# Design review of a minibinder for a non-heme iron oxygenase ferredoxin subunit

A tryptophan, the only one in the target chain, sits on a strand within the binding site on this non-heme iron oxygenase ferredoxin subunit. Around it, strands and loops present a mixture of histidines, phenylalanines, methionines and charged side chains.

Target sequence: MEPIAVAKVREIPPGHARVVVVAGRPVAVFNVDGTFYATDNTCLHRAGPIGEGFLEGDVITCPMHGWQYDVKSGQSFMNPAARLRTYRVLVEGDDVKIVP

Starting binder, 90 residues: QRKPQIPPFEFYVYNAKHYVGDSREEALEFFREFFDDHPGIDLEEVYEMFSRASEYLIKNAEGETREAVIRHRDEFMSALREVIEEFKRR

All structures and binding outcomes here are computer predictions, and none has been measured. Each round makes one or more replacements in the template, meaning the best binder up to that point.

Round 1. If the binder takes on E10M/F11H/F34A, its engagement with the target will likely be severely impaired. In the template's first helix, Glu10 rests against target Phe54, while Phe11 lies among target Phe54, Thr61, Pro63, His65 and Gly66. Phe34, in the second helix, only grazes target His65. The variant cannot be placed reliably. A more polar ring at position 11 is a plausible cause, but the replacements are not tested separately.

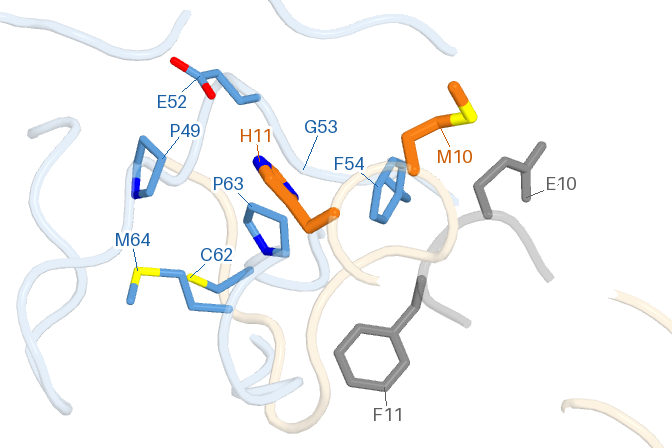
F11H and E10M, laid onto the template's pose near target Phe54 and Pro63, with old side chains gray, new ones orange and target residues blue. These views use one predicted model apiece and draw its polar contacts as dashes; some don't hold up in repeat predictions, and the text doesn't count them.

Round 2. The predicted effect of Q1D/P4F/P8H on affinity is strongly detrimental. All three sit in the binder's N-terminal loop. Gln1 hydrogen-bonds to the backbone of target Ser76 and touches Pro80, whereas Asp1 finds no lasting partner. Phe4 keeps target Met78 but loses Phe77, and His8 keeps target Phe54 but loses Glu56 and Thr61. Binder Arg2 also gives up its salt bridge to target Asp70, suggesting a shifted loop that new contacts elsewhere do not make up for.

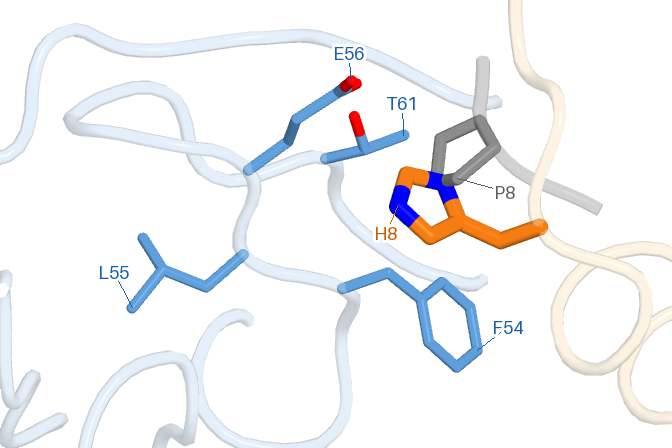
P8H beside target Phe54, Glu56 and Thr61.

Round 3. In this binder, Q1N/F11P/E33P is predicted to reduce binding sharply. The template's Glu33 hydrogen-bonds to target His45 and forms a salt bridge with Arg46. The variant removes that side chain along with the Phe11 ring and has no dependable bound structure. Proline lacks the backbone amide hydrogen that helices use, so both helices may also be distorted.

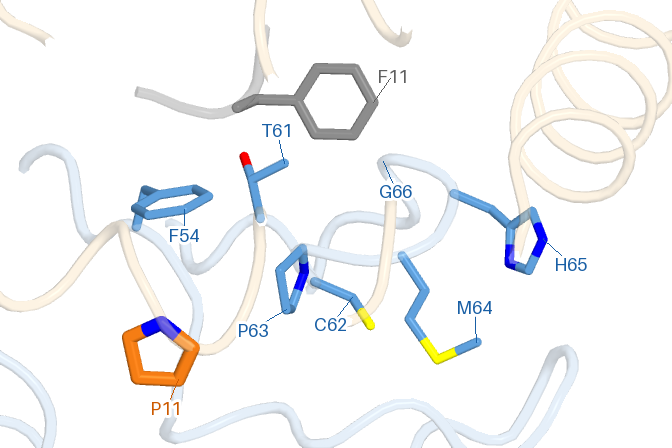
F11P, laid onto the template's pose near target Phe54, Pro63 and His65.

Round 4. As a result of Y14W, affinity is expected to fall. Tyr14, in the binder's first helix, lies against target Phe54 and Pro63. Tryptophan keeps both and reaches Met64, but binder Glu33 loses its hydrogen bond and packing with target His45. The larger ring may nudge the binder enough to disturb a polar contact on the other helix.

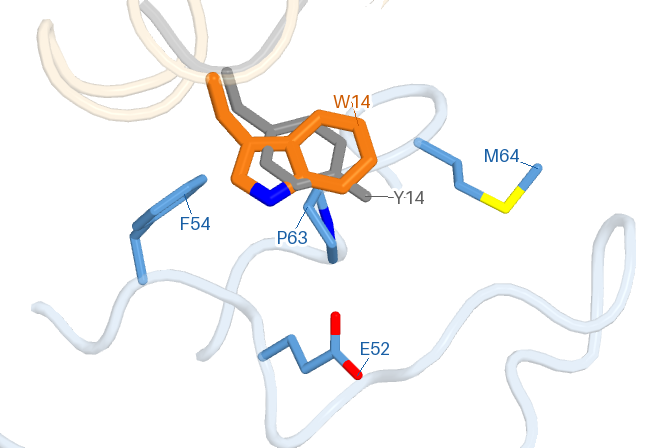
Y14W beside target Phe54, Pro63 and Met64.

Round 5. Q1Y/F11I/D37M leaves the binder's modelled hold far looser than the template's. Asp37, in the second helix, originally hydrogen-bonds to target Trp67 and touches Met78. Methionine is a poor partner for that bond, and isoleucine cannot reproduce the flat face of binder Phe11. Either could matter, but no trustworthy placement emerges to show the new contacts.

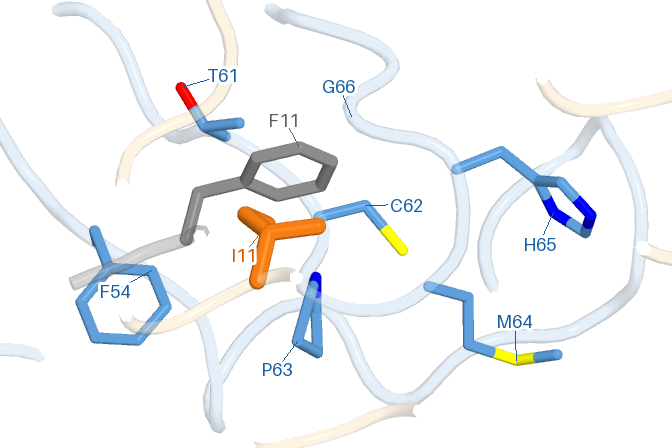
F11I with target Phe54, Thr61, Pro63 and His65.

Round 6. Against the target, the R2L form is predicted to perform far worse than the template. Binder Arg2 forms salt bridges with target Asp58 and Asp70 while lying against Phe77. Leucine retains only the Phe77 contact, and binder Gln1 and Pro8 lose contacts too. The positive charge probably anchors the N-terminal loop in a way that nonpolar packing alone cannot.

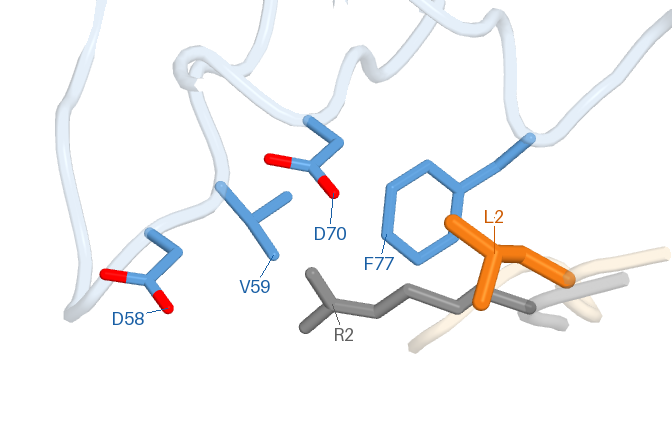
R2L near target Asp58, Asp70 and Phe77.

Round 7. If the binder takes on P8S, its engagement will likely be much weaker. Pro8 meets target Phe54, Glu56 and Thr61 just ahead of the binder's first helix, whereas serine meets only Glu56. Proline supplies both a nonpolar ring and a constrained backbone, and losing either could explain the cost.

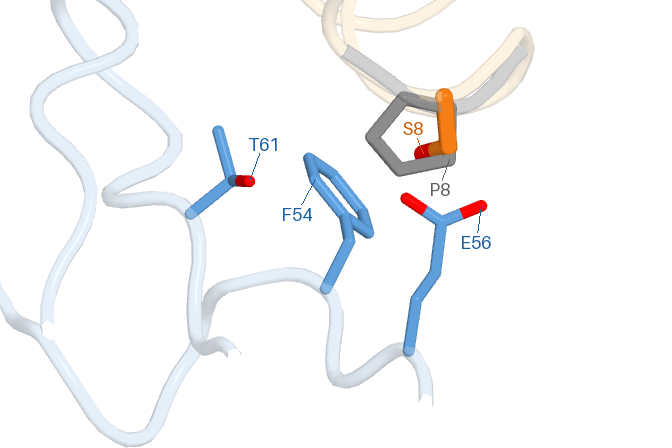
P8S beside target Phe54, Glu56 and Thr61.

Round 8. The computed effect of D37L on affinity is highly detrimental. Leucine trades the hydrogen bond to target Trp67 and the contact with Met78 for packing against His45 and His65. Binder Glu33 also stops packing against target His45. The indole NH of Trp67 appears to need an acceptor, which leucine cannot provide.

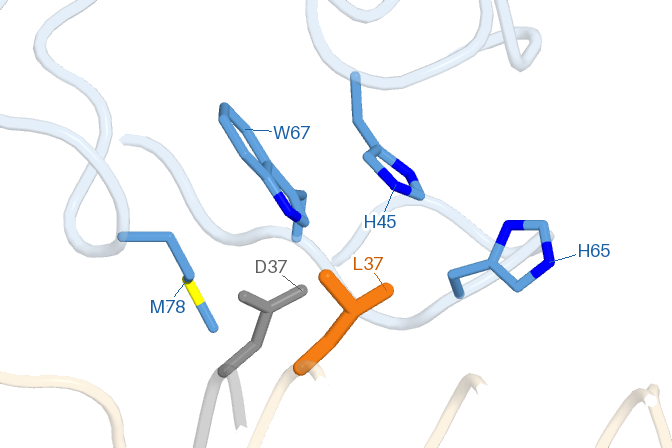
D37L among target His45, His65, Trp67 and Met78.

Round 9. In this binder, F11Y greatly reduces predicted binding. Tyrosine keeps every packing partner of Phe11 and adds a hydrogen bond to the backbone of target Met64, while binder Asp37 gains one to target His45. Binder Pro8, however, loses target Phe54 and Glu56. These contacts do not readily explain so large a drop, though burying a hydroxyl in a snug site may cost more than its bond returns.

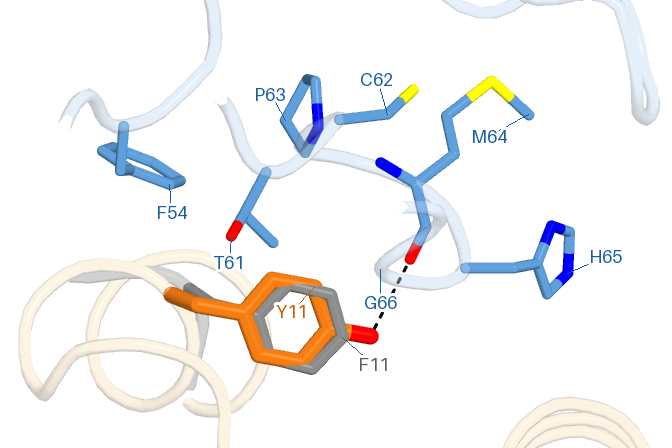
F11Y with target Phe54, Pro63, Met64 and His65.

Round 10. As a result of Q1Y/P4F/Q5F, a great deal of predicted affinity is lost. Phe5 preserves the backbone hydrogen bond from Gln5 to target Gln68 and adds packing with Val59 and Phe77. Yet Tyr1 has no stable contact, Phe4 loses target Phe77, and binder Arg2 loses its salt bridges. Together, the bulky rings may pull the loop away from the target's aspartates.

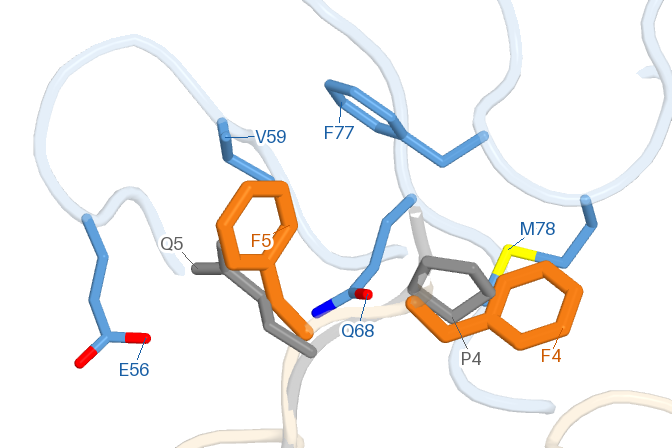
Q5F and P4F near target Val59, Gln68, Phe77 and Met78.

Round 11. E10D/D37N/H38F leaves the binder's modelled hold tighter than the template's. Asp10 still touches target Phe54, and Asn37 keeps the hydrogen bond to target Trp67, though not the Met78 contact. In the loop after the second helix, Phe38 gives up histidine's bond to the backbone of target Gly66 but packs against Gly66, Met78 and now Gln68. Binder Pro8 loses target Phe54 and Glu56. Broader packing beside a preserved hydrogen bond may explain the gain, although no single replacement can be credited. This variant becomes the template.

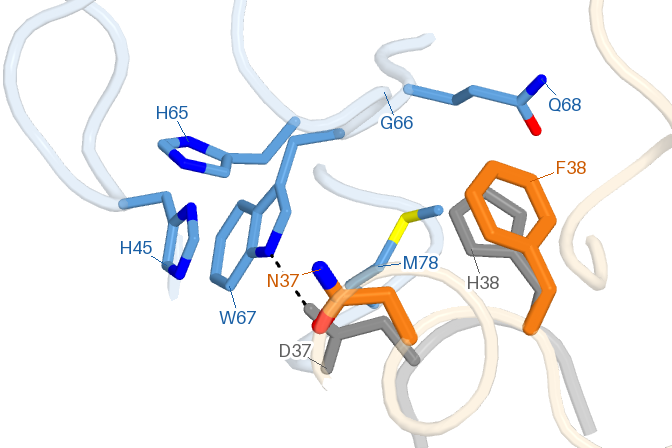
H38F and D37N beside target Gly66, Trp67, Gln68 and Met78.

Round 12. Against the target, the R2S form is expected to perform far worse than the new template. Serine still touches target Phe77, but the salt bridges to Asp58 and Asp70 disappear, as does the bond from binder Gln1 to target Ser76. A small polar residue thus fares much as leucine does, which points to arginine's charge and reach.

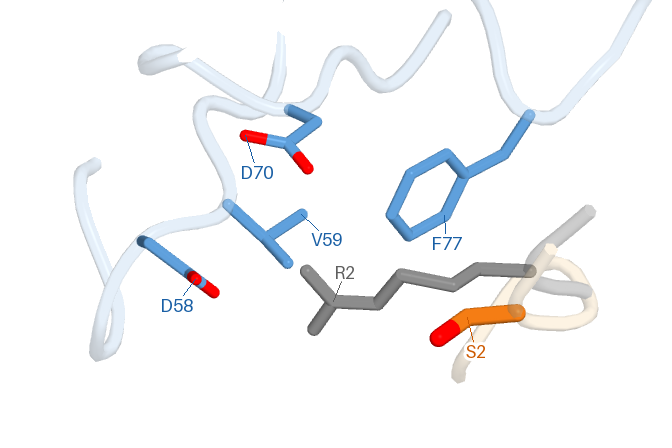
R2S near target Asp58, Asp70 and Phe77.

Round 13. If the binder takes on Q1I/D10Q/E33N, its engagement will likely be impaired. Gln10 maintains contact with target Phe54, but Ile1 loses the bond to target Ser76. Asn33, shorter than glutamate and neutral, only brushes target Arg46 and His65, without the salt bridge or the His45 hydrogen bond. That loss is a reasonable suspect, though it is not isolated.

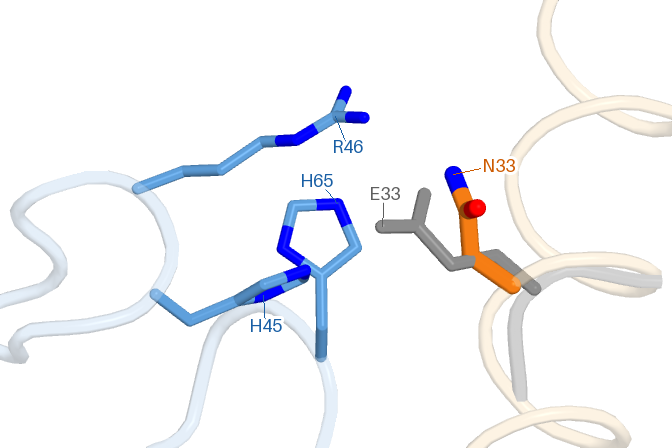
E33N beside target His45, Arg46 and His65.

Round 14. The predicted effect of F34I on affinity is beneficial. Both side chains make only glancing contact with target His65, so direct packing does not explain the result. Elsewhere, binder Pro8 gains packing against target Thr61. Isoleucine may alter how the second helix sits within the binder and so improve the fit indirectly. F34I is carried into the template.

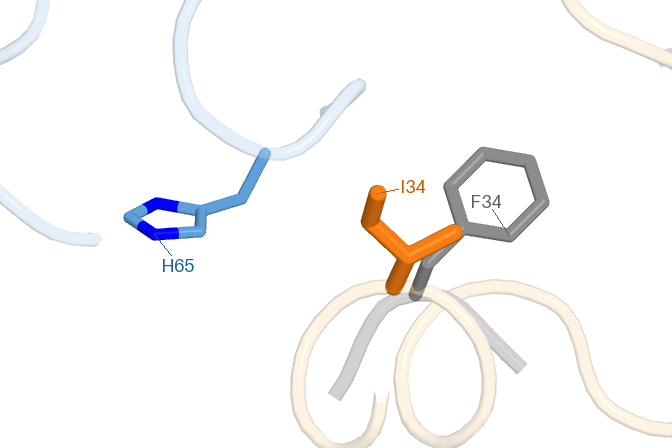
F34I near target His65.

Round 15. In this binder, K3F/F30Y/F38R is computed to reduce binding steeply. Phe3 loses lysine's faint contact with target Phe77, while Tyr30 stays against target His65 and adds a bond to the Met64 backbone. Arg38 bonds to the backbone of target Gly66 and keeps Met78, but no longer packs against Gly66 or Gln68. Binder Asn37 loses its bonds to target His65 and Trp67, and binder Arg2 loses target Asp70. The new hydrogen bonds seem to come at the expense of more useful ones.

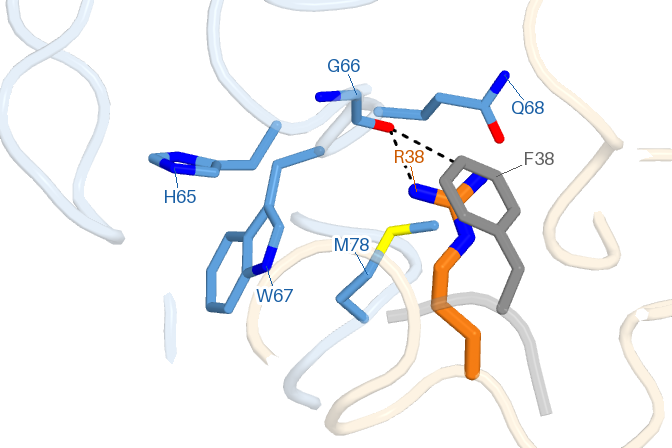
F38R with target Gly66, Trp67, Gln68 and Met78.

Round 16. As a result of P4A, predicted affinity drops heavily. Binder Pro4 nestles against target Phe77 and Met78, and with alanine there the complex has no reliable arrangement. This lone replacement suggests that proline's packing, its stiffening of the loop, or both are important.

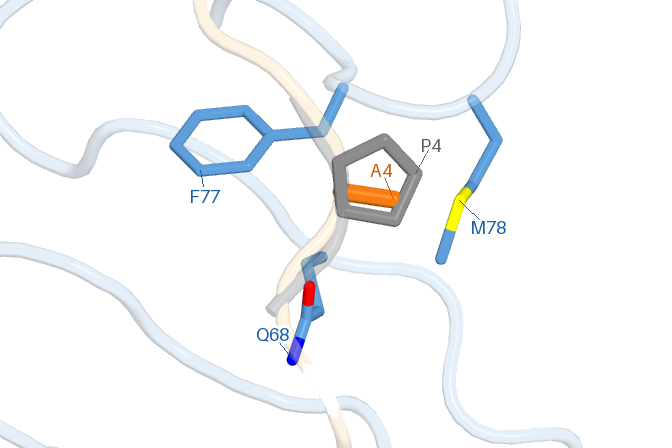
P4A beside target Gln68, Phe77 and Met78.

Round 17. R2M/F11H/Y14V leaves the binder's predicted hold much looser than the template's. It removes the charge that pairs with target Asp58 and Asp70 and changes both aromatic residues that cover target Phe54 and Pro63. The variant's position on the target is uncertain, so the loss cannot be divided among these changes.

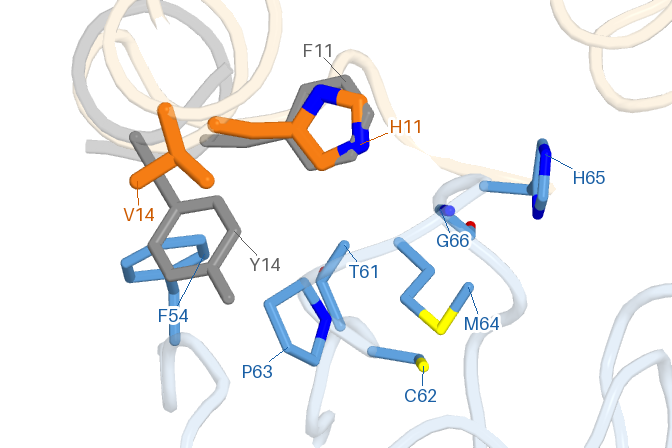
F11H and Y14V with target Phe54, Thr61, Pro63 and His65.

The best design overall is the template from round 14, which carries E10D/F34I/D37N/H38F. It is predicted to bind better than the starting binder, and its interface is modelled with confidence.

Final sequence: QRKPQIPPFDFYVYNAKHYVGDSREEALEFFREIFDNFPGIDLEEVYEMFSRASEYLIKNAEGETREAVIRHRDEFMSALREVIEEFKRR

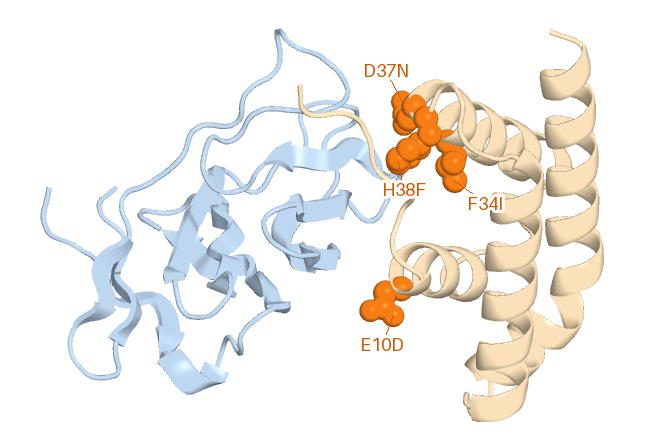
The whole final complex, with the target pale blue, the binder pale orange and the side chains of E10D/F34I/D37N/H38F as orange spheres.

The predictions favor an N-terminal loop with arginine at binder position 2, pairing with target Asp58 and Asp70, and prolines at positions 4 and 8, against target Phe77 and Met78 and against Thr61, respectively. In the first helix, they favor Phe11 and Tyr14 over target Phe54 and Pro63. Binder Asn15 bonds to the backbone of target Pro63 but is never varied.

Along the second helix, the favored designs offer target Trp67 a hydrogen-bond acceptor, aspartate or asparagine, at position 37, and isoleucine is preferred to phenylalanine at 34. Binder Glu33 facing target His45 and Arg46, Phe30 against target His65, and Phe38 over target Gly66, Gln68 and Met78 also fit the predictions, though their support comes only from combined replacements.

The predictions argue against removing the charge at position 2, replacing either loop proline, putting a nonpolar side chain at 37, or enlarging the rings at 11 and 14. They give no reason to value an added contact on its own, since several variants that gain one also disturb others and are expected to bind less well.